Student: The target is a bacterial nucleotidyltransferase domain-containing protein: MKIHGATKTELNKILKRVIDAYQPEKIILFGSYAYGKPDSDSDLDLLIIKKTSDRFIDRWINIRQIVSDPKRSIPFDPIVLTPEEIEERLAMGDQFVEEIIKKGEVLYAA

The starting binder is a nanobody: EVQLVESGGGLVQAGESLRLSCAASGSVFRIYEWGWYRQPPGKQREGVAAIFRYGFIEYAESVKGRFAISKANAKNTVYLQMNSLRPEDTAVYYCKVLKGDYDYWGQGTQVTVSS

What does the site look like?

Tutor: The target offers a hydrophobic surface, including Phe30, Phe56, Ile57, Trp60, Ile79, Leu81 and Phe96, and an acidic cluster of Asp41, Asp43, Asp45 and Asp77. Several arginines border the site, and all three nanobody CDRs reach it. Numbering runs sequentially along each chain, without an antibody scheme. Every structure and every effect on binding here is computed, not measured.

Student: What does Phe29Ser do in the binder's CDR1?

Tutor: The modelled interaction gets weaker. Phe29 rests against target Asp41, and with serine there is no reliable pose. The large ring may support the interface or the loop's shape. We keep the starting sequence as the working design.

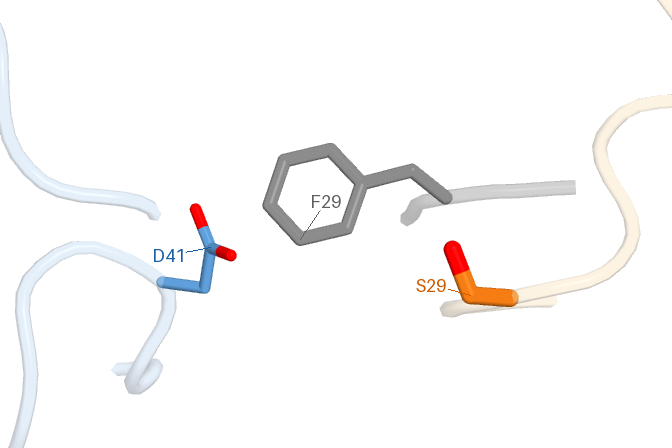
Phe29Ser beside target Asp41, with the old side chain gray, the new one orange and target residues blue. Only one of the repeated predictions is pictured each time, with dashes for its possible hydrogen bonds; the discussion ignores those that don't recur across predictions.

Student: And Tyr32Arg, in the same loop?

Tutor: Predicted affinity is about unchanged. Tyr32 lies against target Asp43 and Asp77. Arginine forms a salt bridge with Asp77, hydrogen-bonds to the Phe76 backbone and reaches Trp60. Meanwhile binder Phe29 loses target Asp41, and binder Glu33 and Phe52 lose Trp60. Gains and losses seem to cancel, and tyrosine stays.

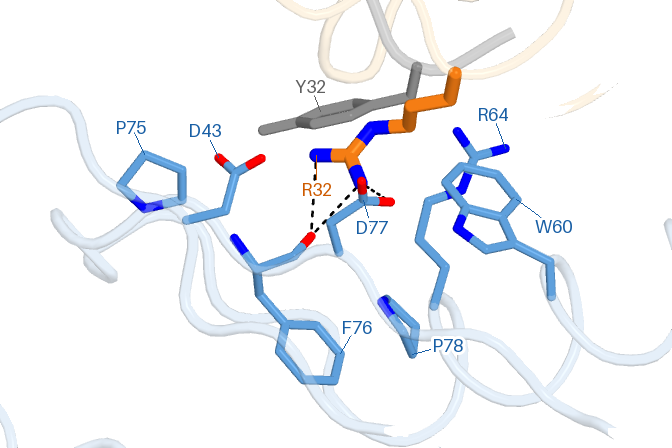
Tyr32Arg with target Asp43, Trp60, Phe76 and Asp77.

Student: What about Arg53Glu in CDR2?

Tutor: It is predicted to destabilize the complex. Arg53 makes salt bridges with target Asp43, Asp45 and Asp77. Glutamate would put a negative charge among those carboxylates, so repulsion is a likely cause, though the new pose is too uncertain to show it. Arg53 remains.

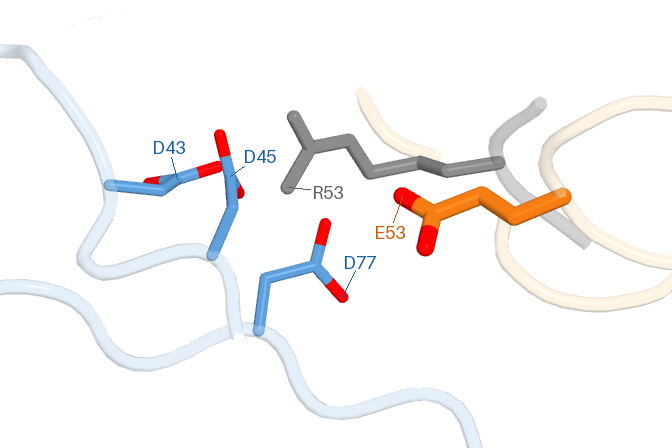
Arg53Glu with target Asp43, Asp45 and Asp77.

Student: How does Phe56Asp in the binder's CDR2 fare?

Tutor: That design is a poorer predicted binder, so we set it aside. The binder's Phe56 nestles among the target's own Phe56, Ile79, Leu81, Arg89 and Phe96. Aspartate yields no dependable pose, probably because a small, charged group cannot fill this mostly oily pocket and is costly to bury.

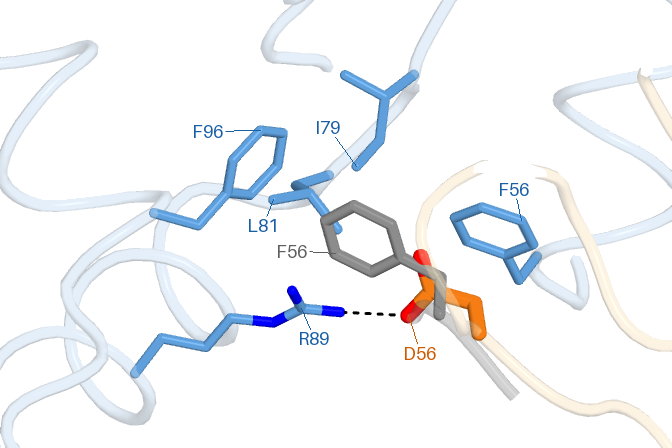
Binder Phe56Asp with target Phe56, Ile79, Leu81, Arg89 and Phe96.

Student: What happens with Arg53His?

Tutor: Predicted affinity falls, and the binder's placement becomes uncertain. Histidine is shorter than arginine and mostly uncharged at neutral pH, so it is unlikely to reproduce the salt bridges to the target's aspartates. Together with the glutamate result, this suggests the position needs a positive charge with reach. We keep arginine.

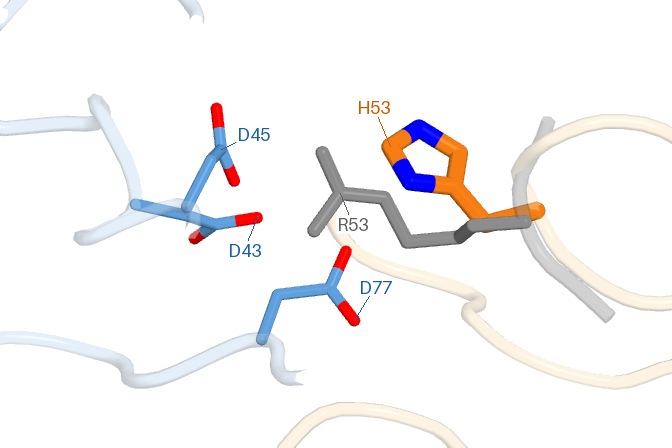
Arg53His with target Asp43, Asp45 and Asp77.

Student: And Arg30Tyr in CDR1?

Tutor: The modelled interaction weakens. Arg30 leans on target Pro75, and tyrosine leaves no trustworthy pose. That contact alone explains little, but losing a positive charge near the acidic loop may matter. The working design is unchanged.

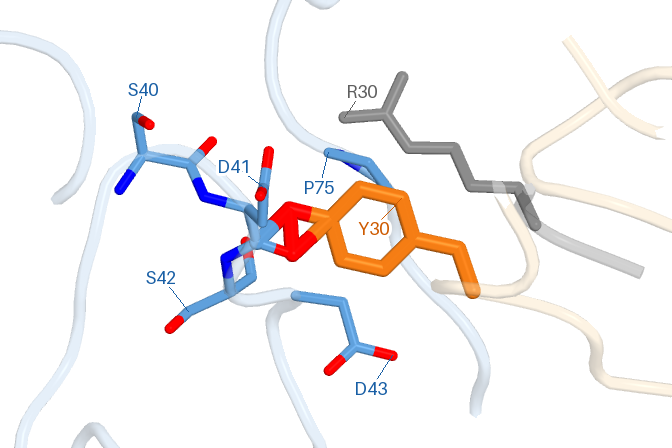
Arg30Tyr with target Asp41, Asp43 and Pro75.

Student: What does Leu98Val do in CDR3?

Tutor: Predicted affinity rises sharply, and this becomes the working design. Leu98 touches target Trp60 and Arg64, while valine touches only Trp60. Binder Tyr32 also gains contact with target Phe76. The shorter, branched side chain may let the surfaces settle together, although the contacts do not account for so large an effect.

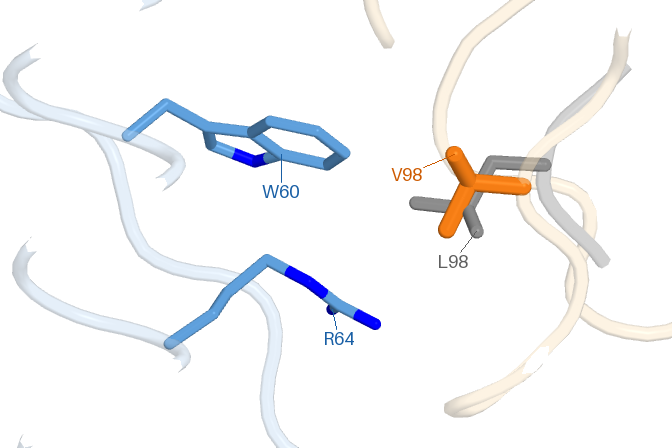
Leu98Val with target Trp60 and Arg64.

Student: What about Tyr54Phe in CDR2?

Tutor: It is predicted to stabilize the complex, and we carry it forward with Val98. In the working design, Tyr54 sits against target Phe30, Ile79 and Phe96 and hydrogen-bonds to Asp45. Phenylalanine gives up that bond but keeps the hydrophobic contacts. Binder Tyr32 now hydrogen-bonds to target Asp43, and binder Arg53 presses against target Asp77 and bonds to its backbone. Perhaps removing the hydroxyl lets these neighbors fit better.

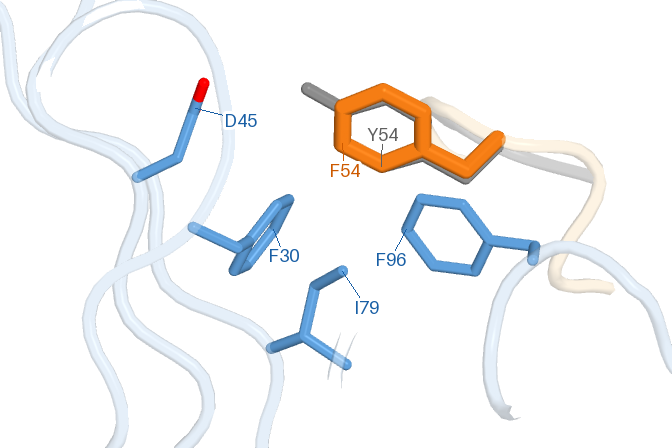
Tyr54Phe with target Phe30, Asp45, Ile79 and Phe96.

Student: How does Tyr32Arg behave on this background?

Tutor: The modelled interaction gets much weaker, so Tyr32 stays. Its ring now lies against target Asp43, Phe76 and Asp77, with the hydrogen bond to Asp43, whereas arginine gives no credible pose. The replacement was neutral earlier, so tyrosine may have become more valuable as it gained contacts.

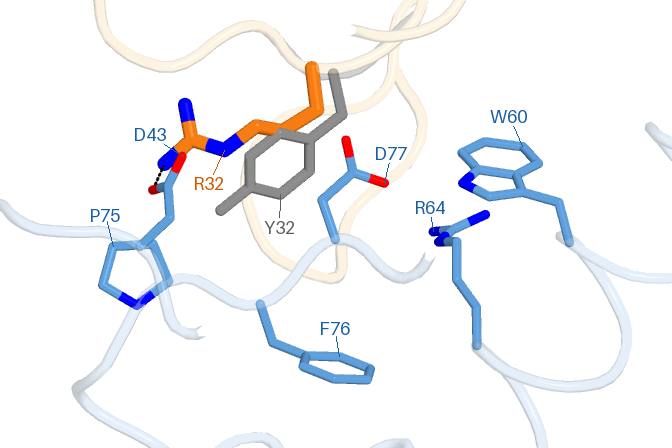
Tyr32Arg with target Asp43, Phe76 and Asp77.

Student: And Phe56Tyr in the binder?

Tutor: This is a far poorer predicted binder, and it is dropped. Tyrosine keeps contact with target Phe56, Leu81 and Arg89 but loses Ile79 and Phe96. Binder Arg30 gains a hydrogen bond to the backbone of target Asp41, while binder Arg53 loses its backbone bond to target Asp77. As with aspartate, the pocket seems to resist a polar group, here even on an aromatic ring.

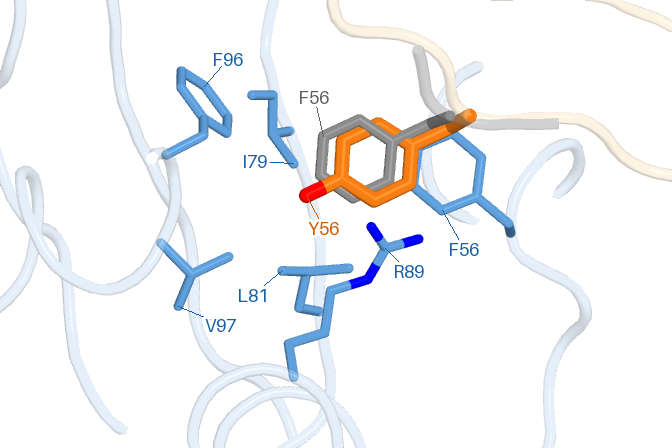
Binder Phe56Tyr with target Phe56, Ile79, Leu81, Arg89 and Phe96.

Student: What does Gly100His do in CDR3?

Tutor: Predicted affinity drops. The backbone of Gly100 hydrogen-bonds to target Arg64, whereas histidine only grazes Arg64 and Arg72. Binder Tyr32 gains a bond to the backbone of target Phe76, but binder Glu58 stops packing against target Phe56. The lost Arg64 bond is a plausible cause, and we retain glycine.

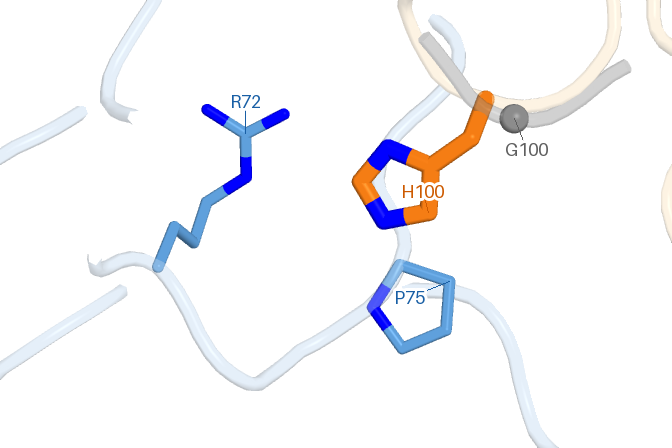
Gly100His with target Arg72 and Pro75.

Student: What about Arg30Gly?

Tutor: It is predicted to destabilize the complex greatly, so Arg30 remains. In the working design, arginine touches target Pro75, bonds to the Ser40 backbone and forms a salt bridge with Asp43. Glycine makes no lasting contact. Binder Tyr32 gains a bond to the backbone of target Phe76, but binder Phe29 loses target Asp41, and binder Arg53 loses its backbone bond to target Asp77. With the tyrosine result, this suggests that the long, positive side chain helps hold CDR1 against the acidic loop.

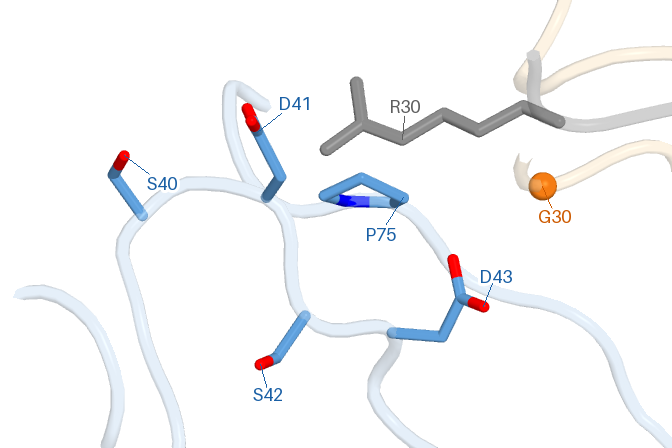
Arg30Gly with target Ser40, Asp41, Asp43 and Pro75.

Student: And Gly100Arg?

Tutor: The modelled interaction holds about steady. Arginine preserves the backbone bond to target Arg64 and adds contact with Pro75, while binder Arg30 picks up target Asp41. A large side chain can therefore fit, and the Arg64 bond may be what separates this from histidine. With no clear gain, Gly100 stays.

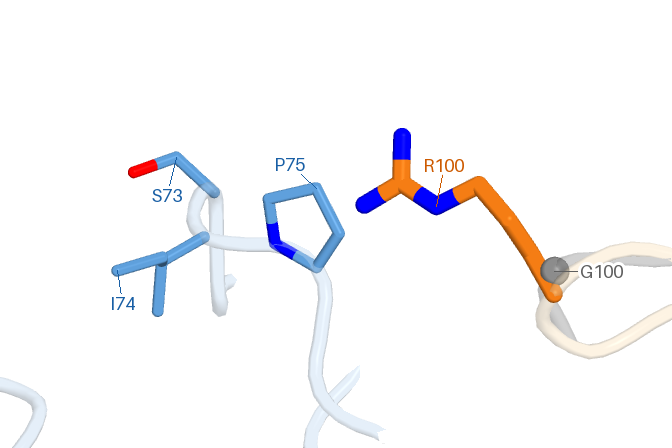
Gly100Arg with target Ser73, Ile74 and Pro75.

Student: How does Phe54Met fare?

Tutor: Predicted affinity falls. Methionine keeps target Ile79 and Phe96, loses Phe30, and reaches the target's Phe56 and Arg89, bonding to the latter through the backbone. The pose shifts, and binder Arg30, Tyr32 and Arg53 find new partners. However, binder Phe29 and Arg30 lose target Asp41 and Pro75 respectively, and Tyr32 loses its bond to target Asp43. A rigid ring may hold the arrangement better than a flexible chain, so we keep Phe54.

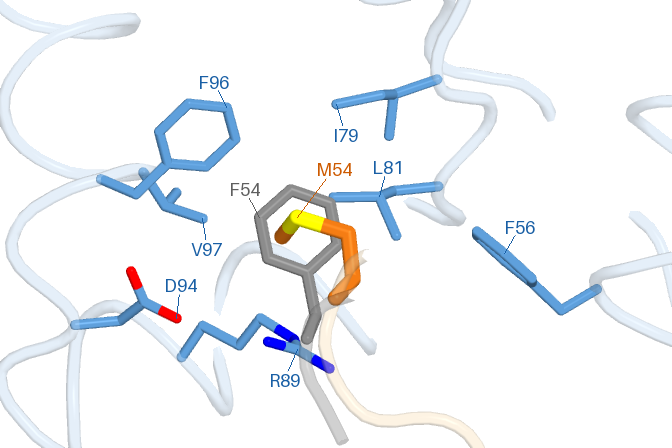
Phe54Met with target Phe56, Ile79, Arg89 and Phe96, the old binder laid onto the new pose.

Student: What does Glu33Met do in CDR1?

Tutor: It makes a better predicted binder and joins the working design. Both side chains lie against target Trp60, so the partner is the same. The likely difference is chemical: methionine offers the indole ring a nonpolar surface and avoids partly burying a charge.

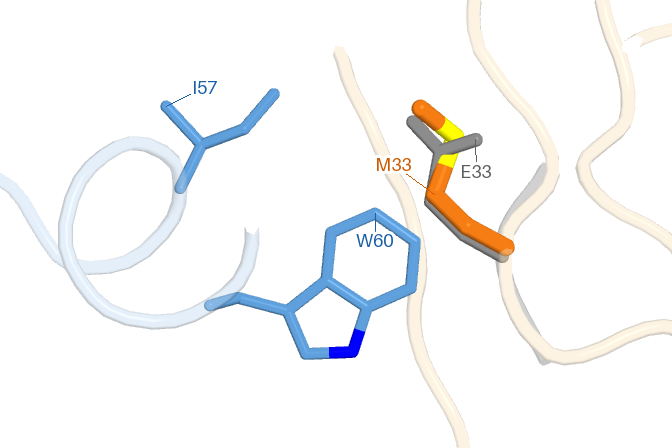
Glu33Met with target Ile57 and Trp60.

Student: And Tyr32Arg with Met33 in place?

Tutor: The modelled interaction gets weaker. Arginine exchanges tyrosine's hydrogen bond to target Asp43 for a salt bridge, still touches Asp77, and bonds to the Phe76 backbone. But the ring's packing against Asp43 and Phe76 goes, as does binder Arg53's backbone bond to target Asp77. The charge pair apparently cannot make up for that fit, and Tyr32 stays.

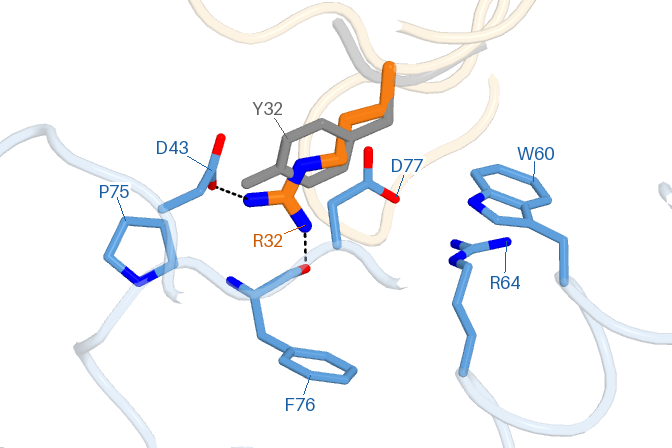
Tyr32Arg with target Asp43, Phe76 and Asp77.

Student: Which design comes out best overall?

Tutor: Glu33Met/Tyr54Phe/Leu98Val, a far better predicted binder than the start, with a confidently modelled interface: EVQLVESGGGLVQAGESLRLSCAASGSVFRIYMWGWYRQPPGKQREGVAAIFRFGFIEYAESVKGRFAISKANAKNTVYLQMNSLRPEDTAVYYCKVVKGDYDYWGQGTQVTVSS

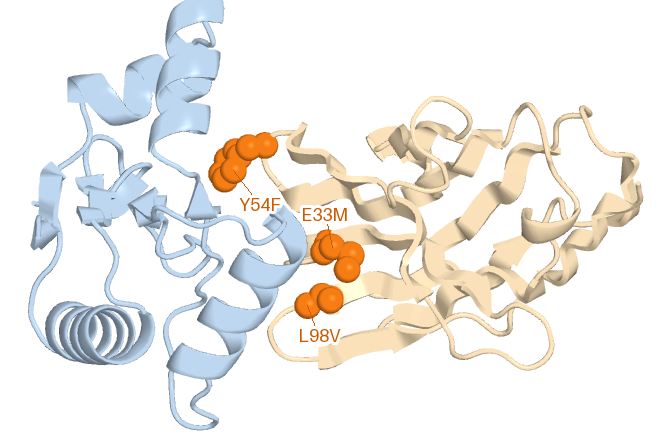
The whole final complex, with the target pale blue, the binder pale orange and the side chains that differ from the start as orange spheres.

Student: So what does this target want from a binder?

Tutor: The predictions favor phenylalanine at binder positions 54 and 56, against the hydrophobic surface around target Ile79 and Phe96. Beside target Trp60, they favor methionine at 33 and compact valine at 98. At the acidic cluster, they favor arginine at 53 and 30, with Tyr32 and Phe29 packing alongside. Position 100 accepts glycine or arginine, both of which keep the backbone bond to target Arg64.

Binder Phe52 also packs against the target's Phe56, Ile57 and Trp60, while binder Glu58 and Asp101 pair with target Arg55 and Arg72 in the final model, but their importance is untested.

The predictions argue against polar groups at binder position 56, a hydroxyl or flexible chain at 54, serine at 29, histidine at 100, and removing either arginine at 30 or 53. Extra positive charge is no sure gain either: arginine at 32 never improves on tyrosine, even when it forms a salt bridge.